# Minibinder substitutions against a putative ketoacyl reductase

The binder covered a patch of loops and helices on a putative ketoacyl reductase from the Terrabacteria group, where alanines, prolines and larger nonpolar side chains lay among scattered charges. The structures here were modeled, so every effect on binding is a prediction and not a measurement.

Target sequence: MPLLAIIGAGPGLGLSLARRFGREGFTIALVSRDQAGHDVLVALLARDGIVAQGHSADVTEPASLTAALGLIERDLGPIDVLEYSPKPGANAAELAPVASTEMTVADVSPQLQYYLFGGITAIQGVLPQMRRRGSGTILVTTGASSGPVQHPPFGNIAAASGALRNWVLNLHEALRAEGVYVAHIALAAWIGKGGPDSDPDRIADQYWRLYQDRQQPELFWVDATIGQEKSD

Starting binder: SDLTPEERAVYEKAADELWVYYEWFDQYQDDGDDDEFEAFLREMLEKIFAKYEDELTDNIKERLRELFERLVEKRRRF

Modelled complex:
């Protein structure tokens, strides 16, 4: 059975991705820091007849992430699709946005660990076996401030996620001839809380289309209604 | 309004920053803990108070606390 590993799996986009791929016969590995949250998601997926496992890892702790990926492959076999979209943990204040005009090295360093270094660890945890097999899919999710949109209030976030985005786009080009499809997804959405284009099921359908088509290096997905709720 | 024009200008800068923190946390935490959100936003409000210490009057602080409470309530209704 094909295997999807979701790094940063939660009840929003993560669950919708798991359902979308799972109904097509994928087994699901859910990776996040929250073991109790995984148990809930595994139970929800089981109601749909989808086989899933939860694994705890912190994307800022390379050894934990590498160990989780190793256990997934031992228990479930080779990972066919990796989706990387980590979530801030209990240290959200360290990852808080700092405007482009105010950003220091200290402000961007935790964001680099979260986006770029965690991304490298996760992708290098699967890429060698994907290249040996001549097959695999890697889908990397960021907010749109990584490049498609300039959003100066998100200076540290934009810099770090931009580095990840650029690297992923280069992987797409480098791996095209090796049968490994790599794509970046830039989301401008309030998942589950915005308009119809923020519906995580609708967003997950786009990831499935990318997986099937294996062509475009990047998808820019926008809910045009976000940001319209601000009032004094 | 009970803010002077000078107070309102400061309030609007500080309020914009609080909205950026709200926007960011809500986009990334598609099912975050309401207590975690409130704790985060309270920490950000304290940073705003420190950043603008020399410009904040008691009136501005009160308006920012009111905004904070409205943002926490808005999150809980989602």
């Amino acid at each position: 059975m094909p295997l999807l590993a979701i790094i940063g799996a939660g009840p929003g986009l993560g669950l919708s991705l798991a359902r979308r791929f799972g109904r097509e016969g994928f087994t699901i590995a859910l990776v996040s820091r929250d073991q109790a949250g995984h148990d809930v998601l595994v139970a929800l997926l089981a109601r749909d007849g989808i086989v899933a496992q939860g694994h705890s890892a912190d994307v800022t702790e390379p050894a934990s992430l590498t160990a989780a990926l190793g256990l997934i492959e031992r228990d479930l076999g080779p990972i066919d699709v990796l989706e990387y979209s980590p979530k801030p943990g209990a240290n959200a204040a360290e990852l808080a946005p700092v405007a482009s005009t105010e950003m220091t090295v200290a402000d961007v360093s935790p964001q680099l660990q979260y986006y770029l270094f965690g991304g490298i660890t996760a992708i290098q945890g699967v890429l060698p076996q994907m290249r040996r097999r001549g097959s695999g899919t890697i889908l990397v999710t960021t907010g749109a401030s990584s490049g498609p949109v300039q959003h100066p209030p998100f200076g540290n976030i934009a810099a770090a996620s931009g580095a990840l985005r650029n690297w992923v786009l280069n992987l797409h080009e480098a791996l095209r001839a090796e049968g490994v499809y790599v794509a970046h997804i830039a989301l401008a959405a309030w998942i589950g809380k915005g308009g119809p284009d923020s519906d995580p099921d609708r967003i997950a359908d786009q990831y499935w289309r990318l997986y099937q088509d294996r062509q475009q290096p990047e998808l820019f997905w926008v809910d045009a209604t976000i940001g319209q709720e601000k009032s004094d | 309004s009970d803010l002077t024009p000078e107070e309102r200008a400061v309030y609007e800068k500080a309020a914009d920053e609080l909205w950026v923190y709200y926007e960011w946390f809500d986009q990334y935490q598609d099912d975050g803990d309401d207590d975690e959100f409130e704790a985060f936003l309270r920490e950000m409000l304290e940073k705003i108070f420190a950043k603008y210490e020399d410009e904040l009057t008691d009136n501005i602080k009160e308006r920012l606390r009111e905004l904070f409470e409205r943002l926490v309530e808005k999150r809980r209704r989602f």

The 78-residue binder met the target mainly through helix 1 and the following loop. Each trial was compared with the baseline, the best design up to that point. Substitutions always refer to the binder.

## 1. W24Y

Binder W24, on helix 1, sat in a pocket of target P88, A92, L95, A96, P97, F154 and I157. Tyrosine was predicted to be beneficial and entered the baseline. It kept those contacts and hydrogen-bonded to the target backbone at A92 and L95, which probably outweighed polar contacts lost nearby.

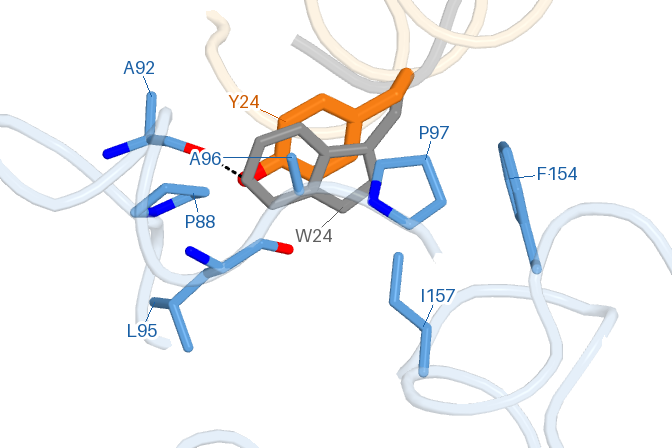
W24Y beside target A92, L95 and F154, with the old side chain gray, the new one orange and target residues blue. Each close-up shows one of several predicted models, with close polar atoms joined by dashes; the description keeps to bonds found in a majority of the models.

## 2. D30P

In the binder's loop, D30 hydrogen-bonded to the target's L13 backbone, formed a salt bridge with K87 and touched I191. Predicted binding was essentially unchanged with proline, and the baseline stood. Only the I191 contact remained, suggesting that the polar links added little net benefit.

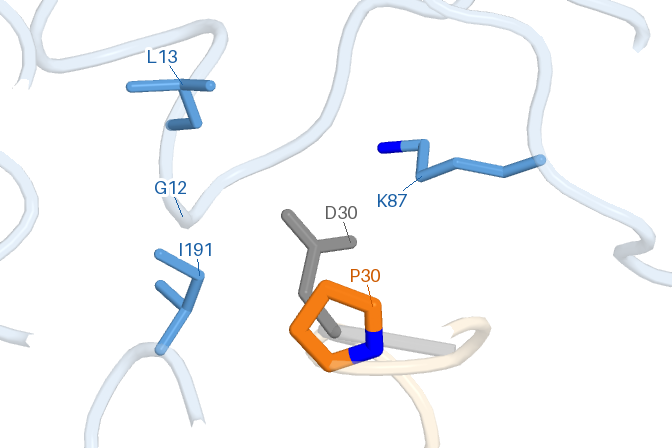
D30P near target L13, K87 and I191.

## 3. Y24K, D30E, F78H

Binder Y24 filled the pocket, D30 paired with target K87, and the terminal F78 touched target E229. The combination was predicted to be strongly deleterious and was dropped. No reliable bound arrangement emerged. Burying lysine in a nonpolar pocket was a plausible cause, though it was not tested alone.

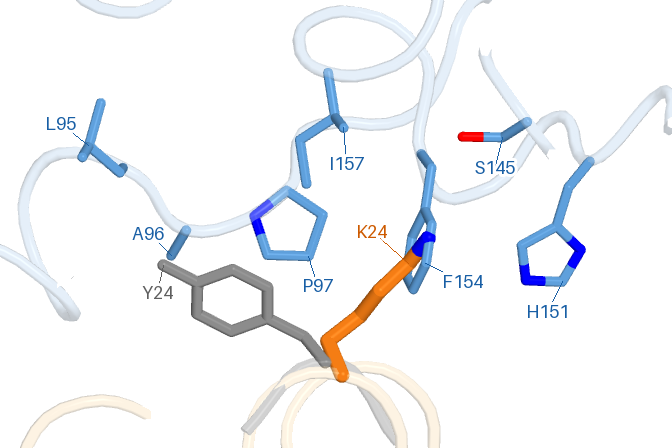
Y24K, overlaid on the baseline pose, near target P97, F154 and I157.

## 4. Y22R, F40R

Binder Y22, on helix 1, grazed target W190, while F40, on helix 2, covered target A92 and A93. The pair came out far behind in the prediction. R22 formed a salt bridge with target E229, but R40 reached only A92, and binder Y28 lost target F154 and I157. The charge pair apparently could not replace the nonpolar packing.

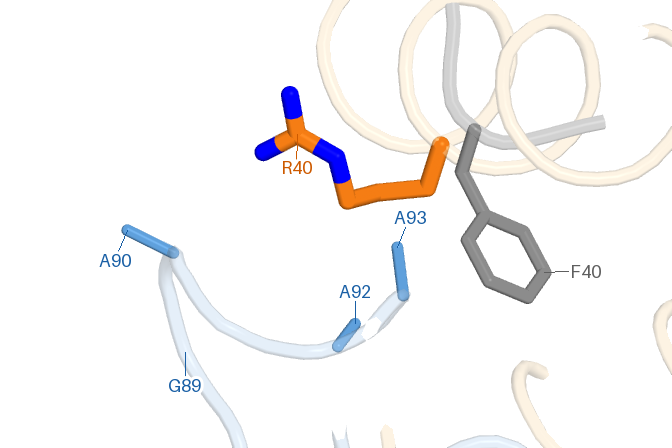
F40R beside target A92 and A93.

## 5. E23N, Q29A

On binder helix 1, E23 hydrogen-bonded to target H151 and touched F154; in the loop, Q29 bonded to the target's G89 backbone. Predicted binding was reduced. Both replacements merely brushed the target, so either lost hydrogen bond could have contributed.

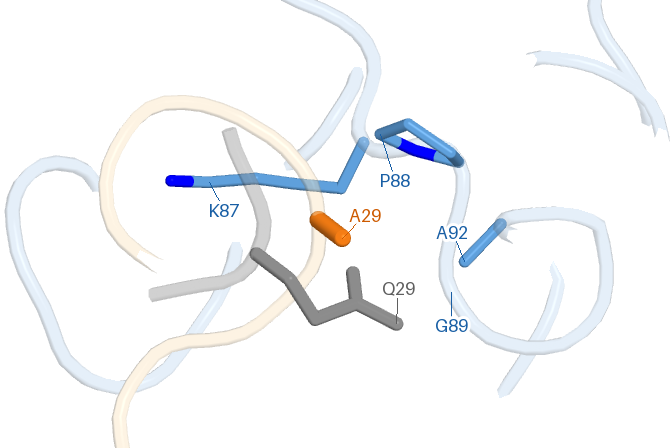
Q29A near target P88, G89 and A92.

## 6. Y24W, R75F

Binder Y24 bonded to the pocket's backbone, and R75, on helix 3, lay against the similarly charged target K193. The predicted effect was negative. F75 removed the repulsion but hardly reached K193, while W24 filled the pocket without tyrosine's hydrogen bonds. Trial 1 pointed to the latter as the likely cost.

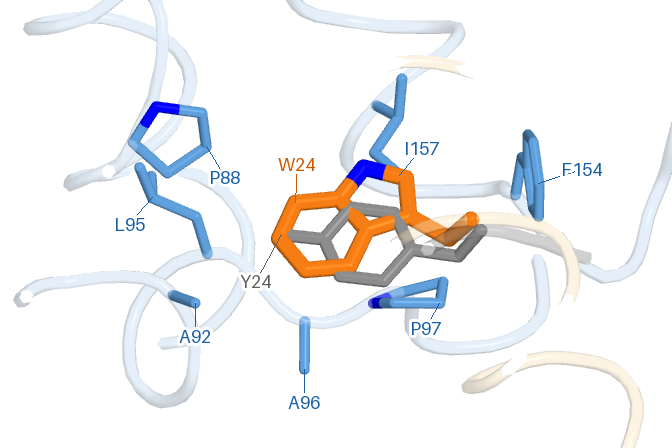
Y24W among target A92, L95, P97 and F154.

## 7. R70Y

Binder R70, on helix 3, had no lasting contact with the target in the baseline. The substitution was predicted to be neutral and was not kept. Tyrosine made no stable contact either, probably explaining the tolerance.

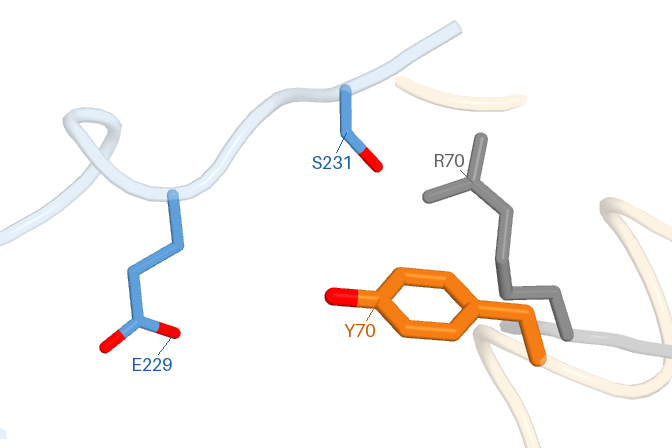
R70Y with target E229 and S231.

## 8. Y24L

Binder Y24 supplied the pocket with both an aromatic ring and a hydroxyl. Leucine was predicted to be very harmful. The binder could not be placed with confidence, suggesting that a smaller, purely hydrophobic side chain was insufficient here.

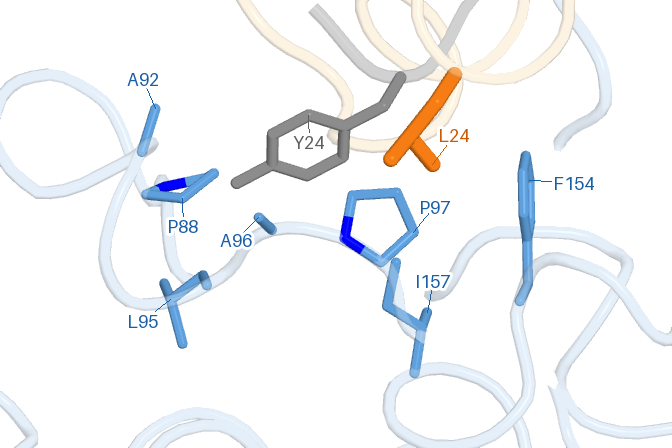
Y24L with target A92, L95, F154 and I157.

## 9. E23F

Binder E23 engaged target H151 and F154. Phenylalanine came out about level in the prediction and was not retained. Its ring met target W190 and G227 instead, perhaps making up for the lost hydrogen bond.

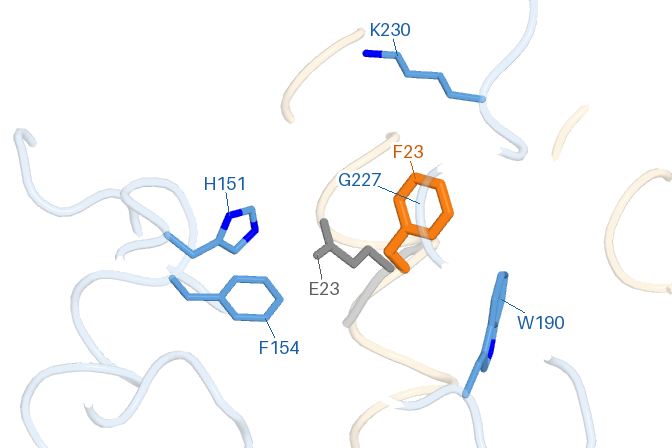
E23F among target H151, F154, W190 and G227.

## 10. Y21S, Q27I, D30M

On binder helix 1, Y21 rested against target A96 and P97, and Q27 against W190; binder D30 held target L13 and K87. Predicted binding was sharply reduced. S21 lost contact, I27 only skimmed target A189 and W190, and M30 kept just I191. Losing the ring at 21 may have mattered, but the effects could not be separated.

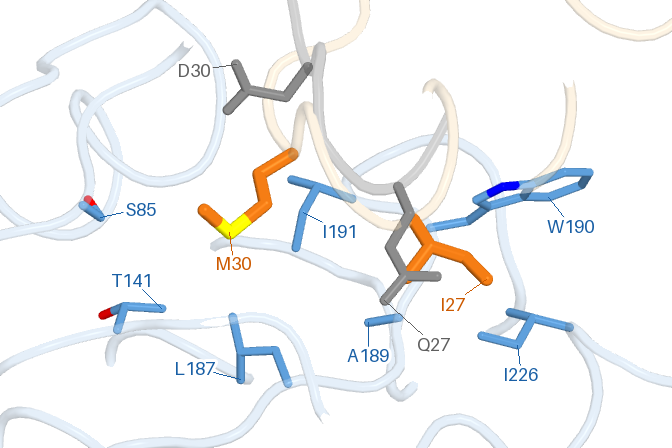
D30M and Q27I near target A189, W190 and I191.

## 11. W19E

Binder W19, on helix 1, leaned on target K230. The change was predicted to be harmless, and the baseline stayed. Glutamate found no steady partner despite the nearby lysine, so the tryptophan contact seemed dispensable.

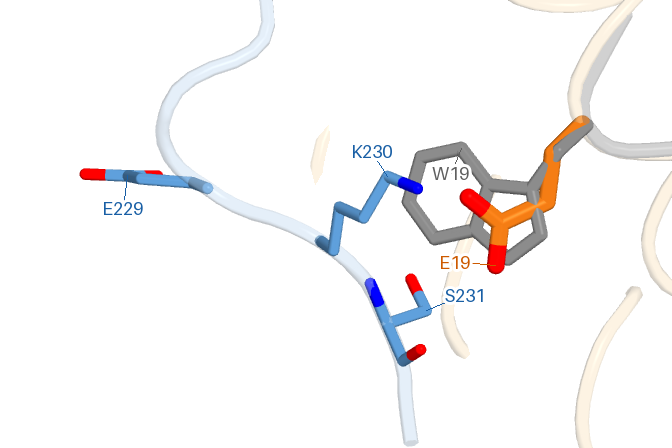
W19E near target E229, K230 and S231.

## 12. Y28F

Binder Y28, ending helix 1, nestled against target P88, F154 and I157. The predicted effect was negligible, and tyrosine stayed. Phenylalanine made the same contacts, implying that the hydroxyl contributed little.

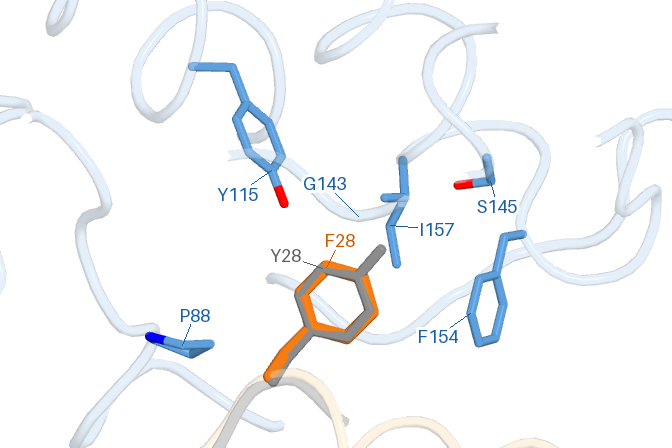
Y28F beside target P88, F154 and I157.

## 13. E17A, Y21R

On binder helix 1, E17 sat near the like charge of target E102, and Y21 covered target A96 and P97. Together the substitutions were predicted to be highly deleterious. The model gave no dependable placement, leaving no contacts to explain this. As in trial 10, removing the Y21 ring was a possible but unisolated cause.

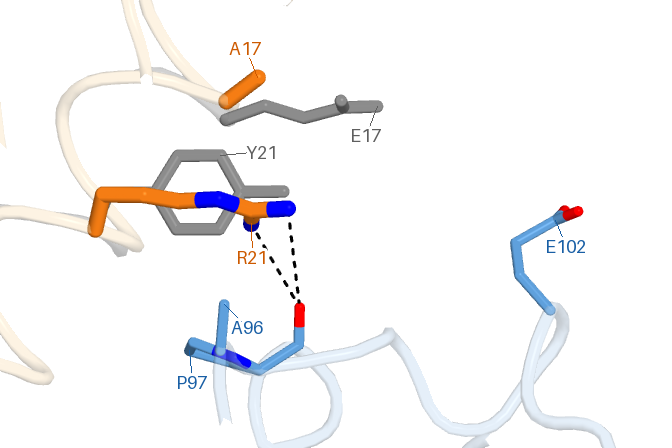
Y21R and E17A with target A96, P97 and E102.

## 14. Y24W, Y28E

Binder Y24 and Y28 shared target P88, F154 and I157. This variant came out behind in the prediction. W24 lacked the backbone hydrogen bonds, and E28 traded ring packing for a hydrogen bond to target Y115. Since W24 alone had already trailed tyrosine, the part played by E28 remained unclear.

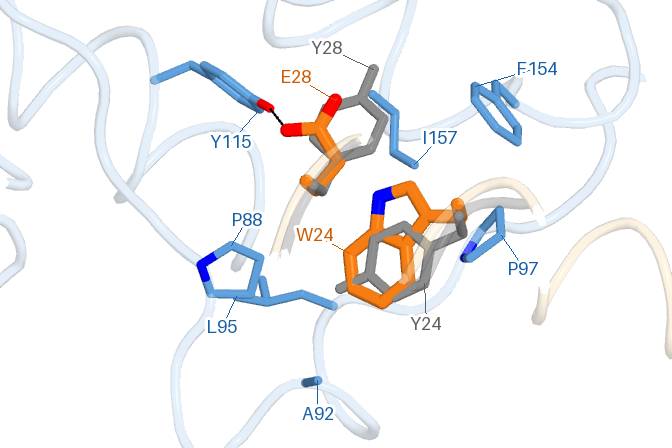
Y24W and Y28E among target P88, Y115, F154 and I157.

## 15. Q29M

Binder Q29 hydrogen-bonded to the target's G89 backbone. Methionine left predicted binding about the same and was not adopted. It lay along target P88, G89 and A92, where broader packing may have offset the missing bond.

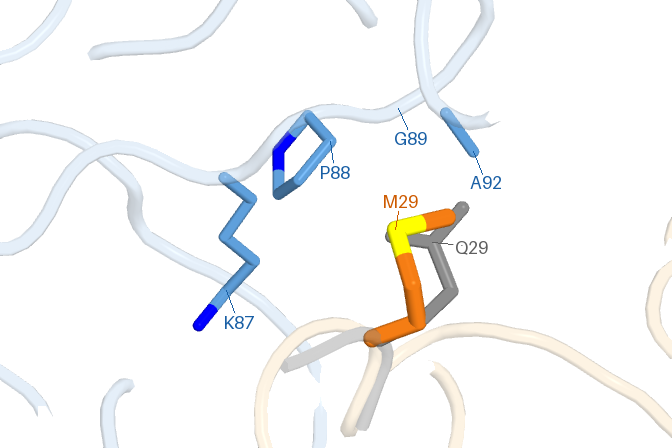
Q29M beside target P88, G89 and A92.

## 16. D26V, R75W, F78Y

Binder D26, on helix 1, touched target W190, while binder R75 and F78 met target K193 and E229, respectively. Predicted binding was improved, and all three substitutions joined the baseline. Each new side chain contacted K193, with V26 also keeping W190. Packing around the lysine's hydrocarbon stem and relief of charge repulsion probably helped, though no single substitution could be credited.

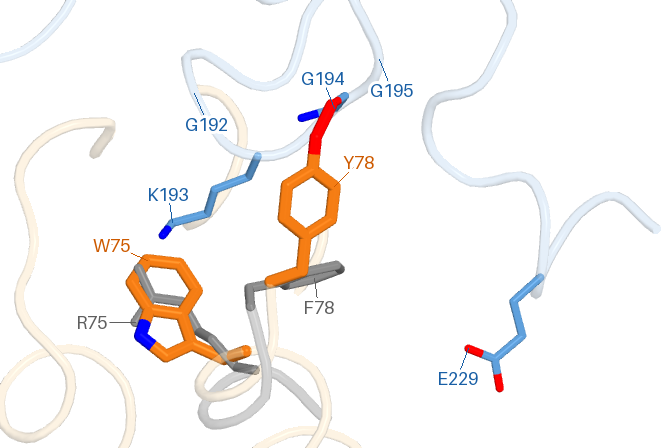
F78Y and R75W near target K193 and E229.

## 17. D16Y, Y78E

Binder D16, on helix 1, formed a salt bridge with target K230, and Y78 rested on target K193. The pair was predicted to be neutral and was not carried forward. Y16 reached target P153, while E78 scarcely met K193. Gains and losses may have balanced, or both positions may have mattered little.

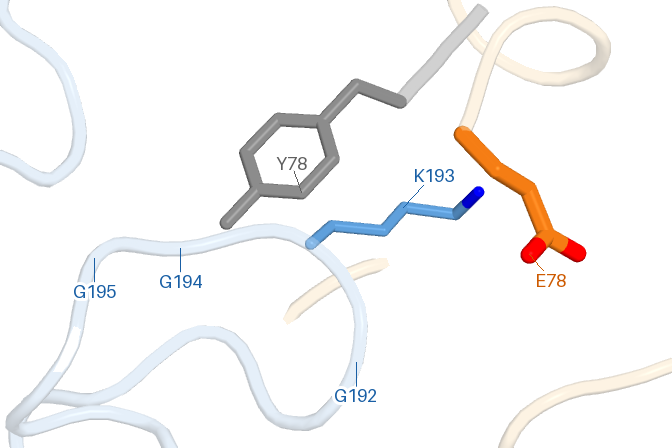
Y78E near target G192, K193 and G194.

## 18. D30P, K47R

Binder D30 still engaged target L13, K87 and I191, while K47, on helix 2, only just reached target A93. The pair came out ahead in the prediction and was kept. R47 lay against A93 and hydrogen-bonded to its backbone. P30 retained I191 and gained a backbone hydrogen bond to target K193, and binder D31 bonded to the target's G12 backbone. Proline alone had been neutral on an earlier baseline, so the gain might have come from arginine, the pairing or proline's altered surroundings.

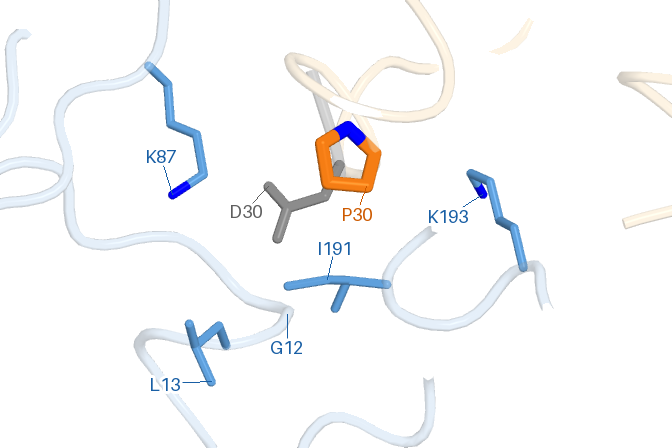
D30P among target G12, K87, I191 and K193.

## The final design

The best design carried W24Y, D26V, D30P, K47R, R75W and F78Y. It came out far ahead of the start in the prediction, with a confidently modeled interface.

Final binder: SDLTPEERAVYEKAADELWVYYEYFVQYQPDGDDDEFEAFLREMLERIFAKYEDELTDNIKERLRELFERLVEKWRRY

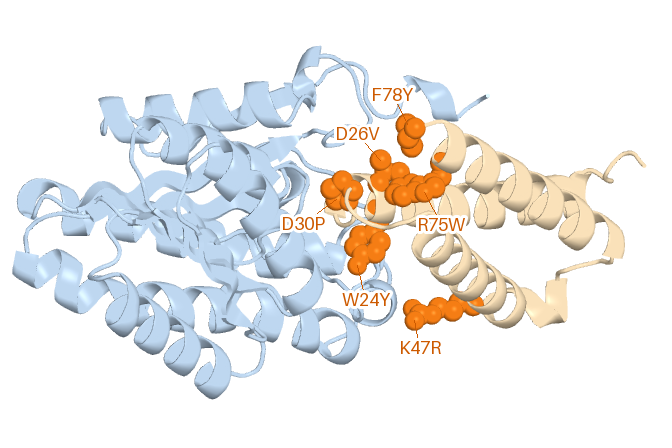
The final complex, with the target pale blue, the binder pale orange and side chains that differ from the start as orange spheres.

## What this target wants from a binder

The predictions most clearly favored tyrosine at binder position 24, with a ring for the nonpolar pocket and a hydroxyl for the target backbone at A92 and L95. Tryptophan trailed it, and leucine fell far behind. Rings at binder positions 21, 28 and 40 covered the surrounding surface, with tyrosine or phenylalanine serving at 28. Variants placing charges at these four positions were all disfavored, although each carried other substitutions.

Around target K193, the predictions favored valine at binder position 26 together with aromatics at 75 and 78. They also favored proline at 30 combined with an arginine at 47 that reached the target's A93 backbone. Binder positions 19, 23, 29 and 70 each tolerated a single substitution, but shortening 23 and 29 together was predicted to be harmful.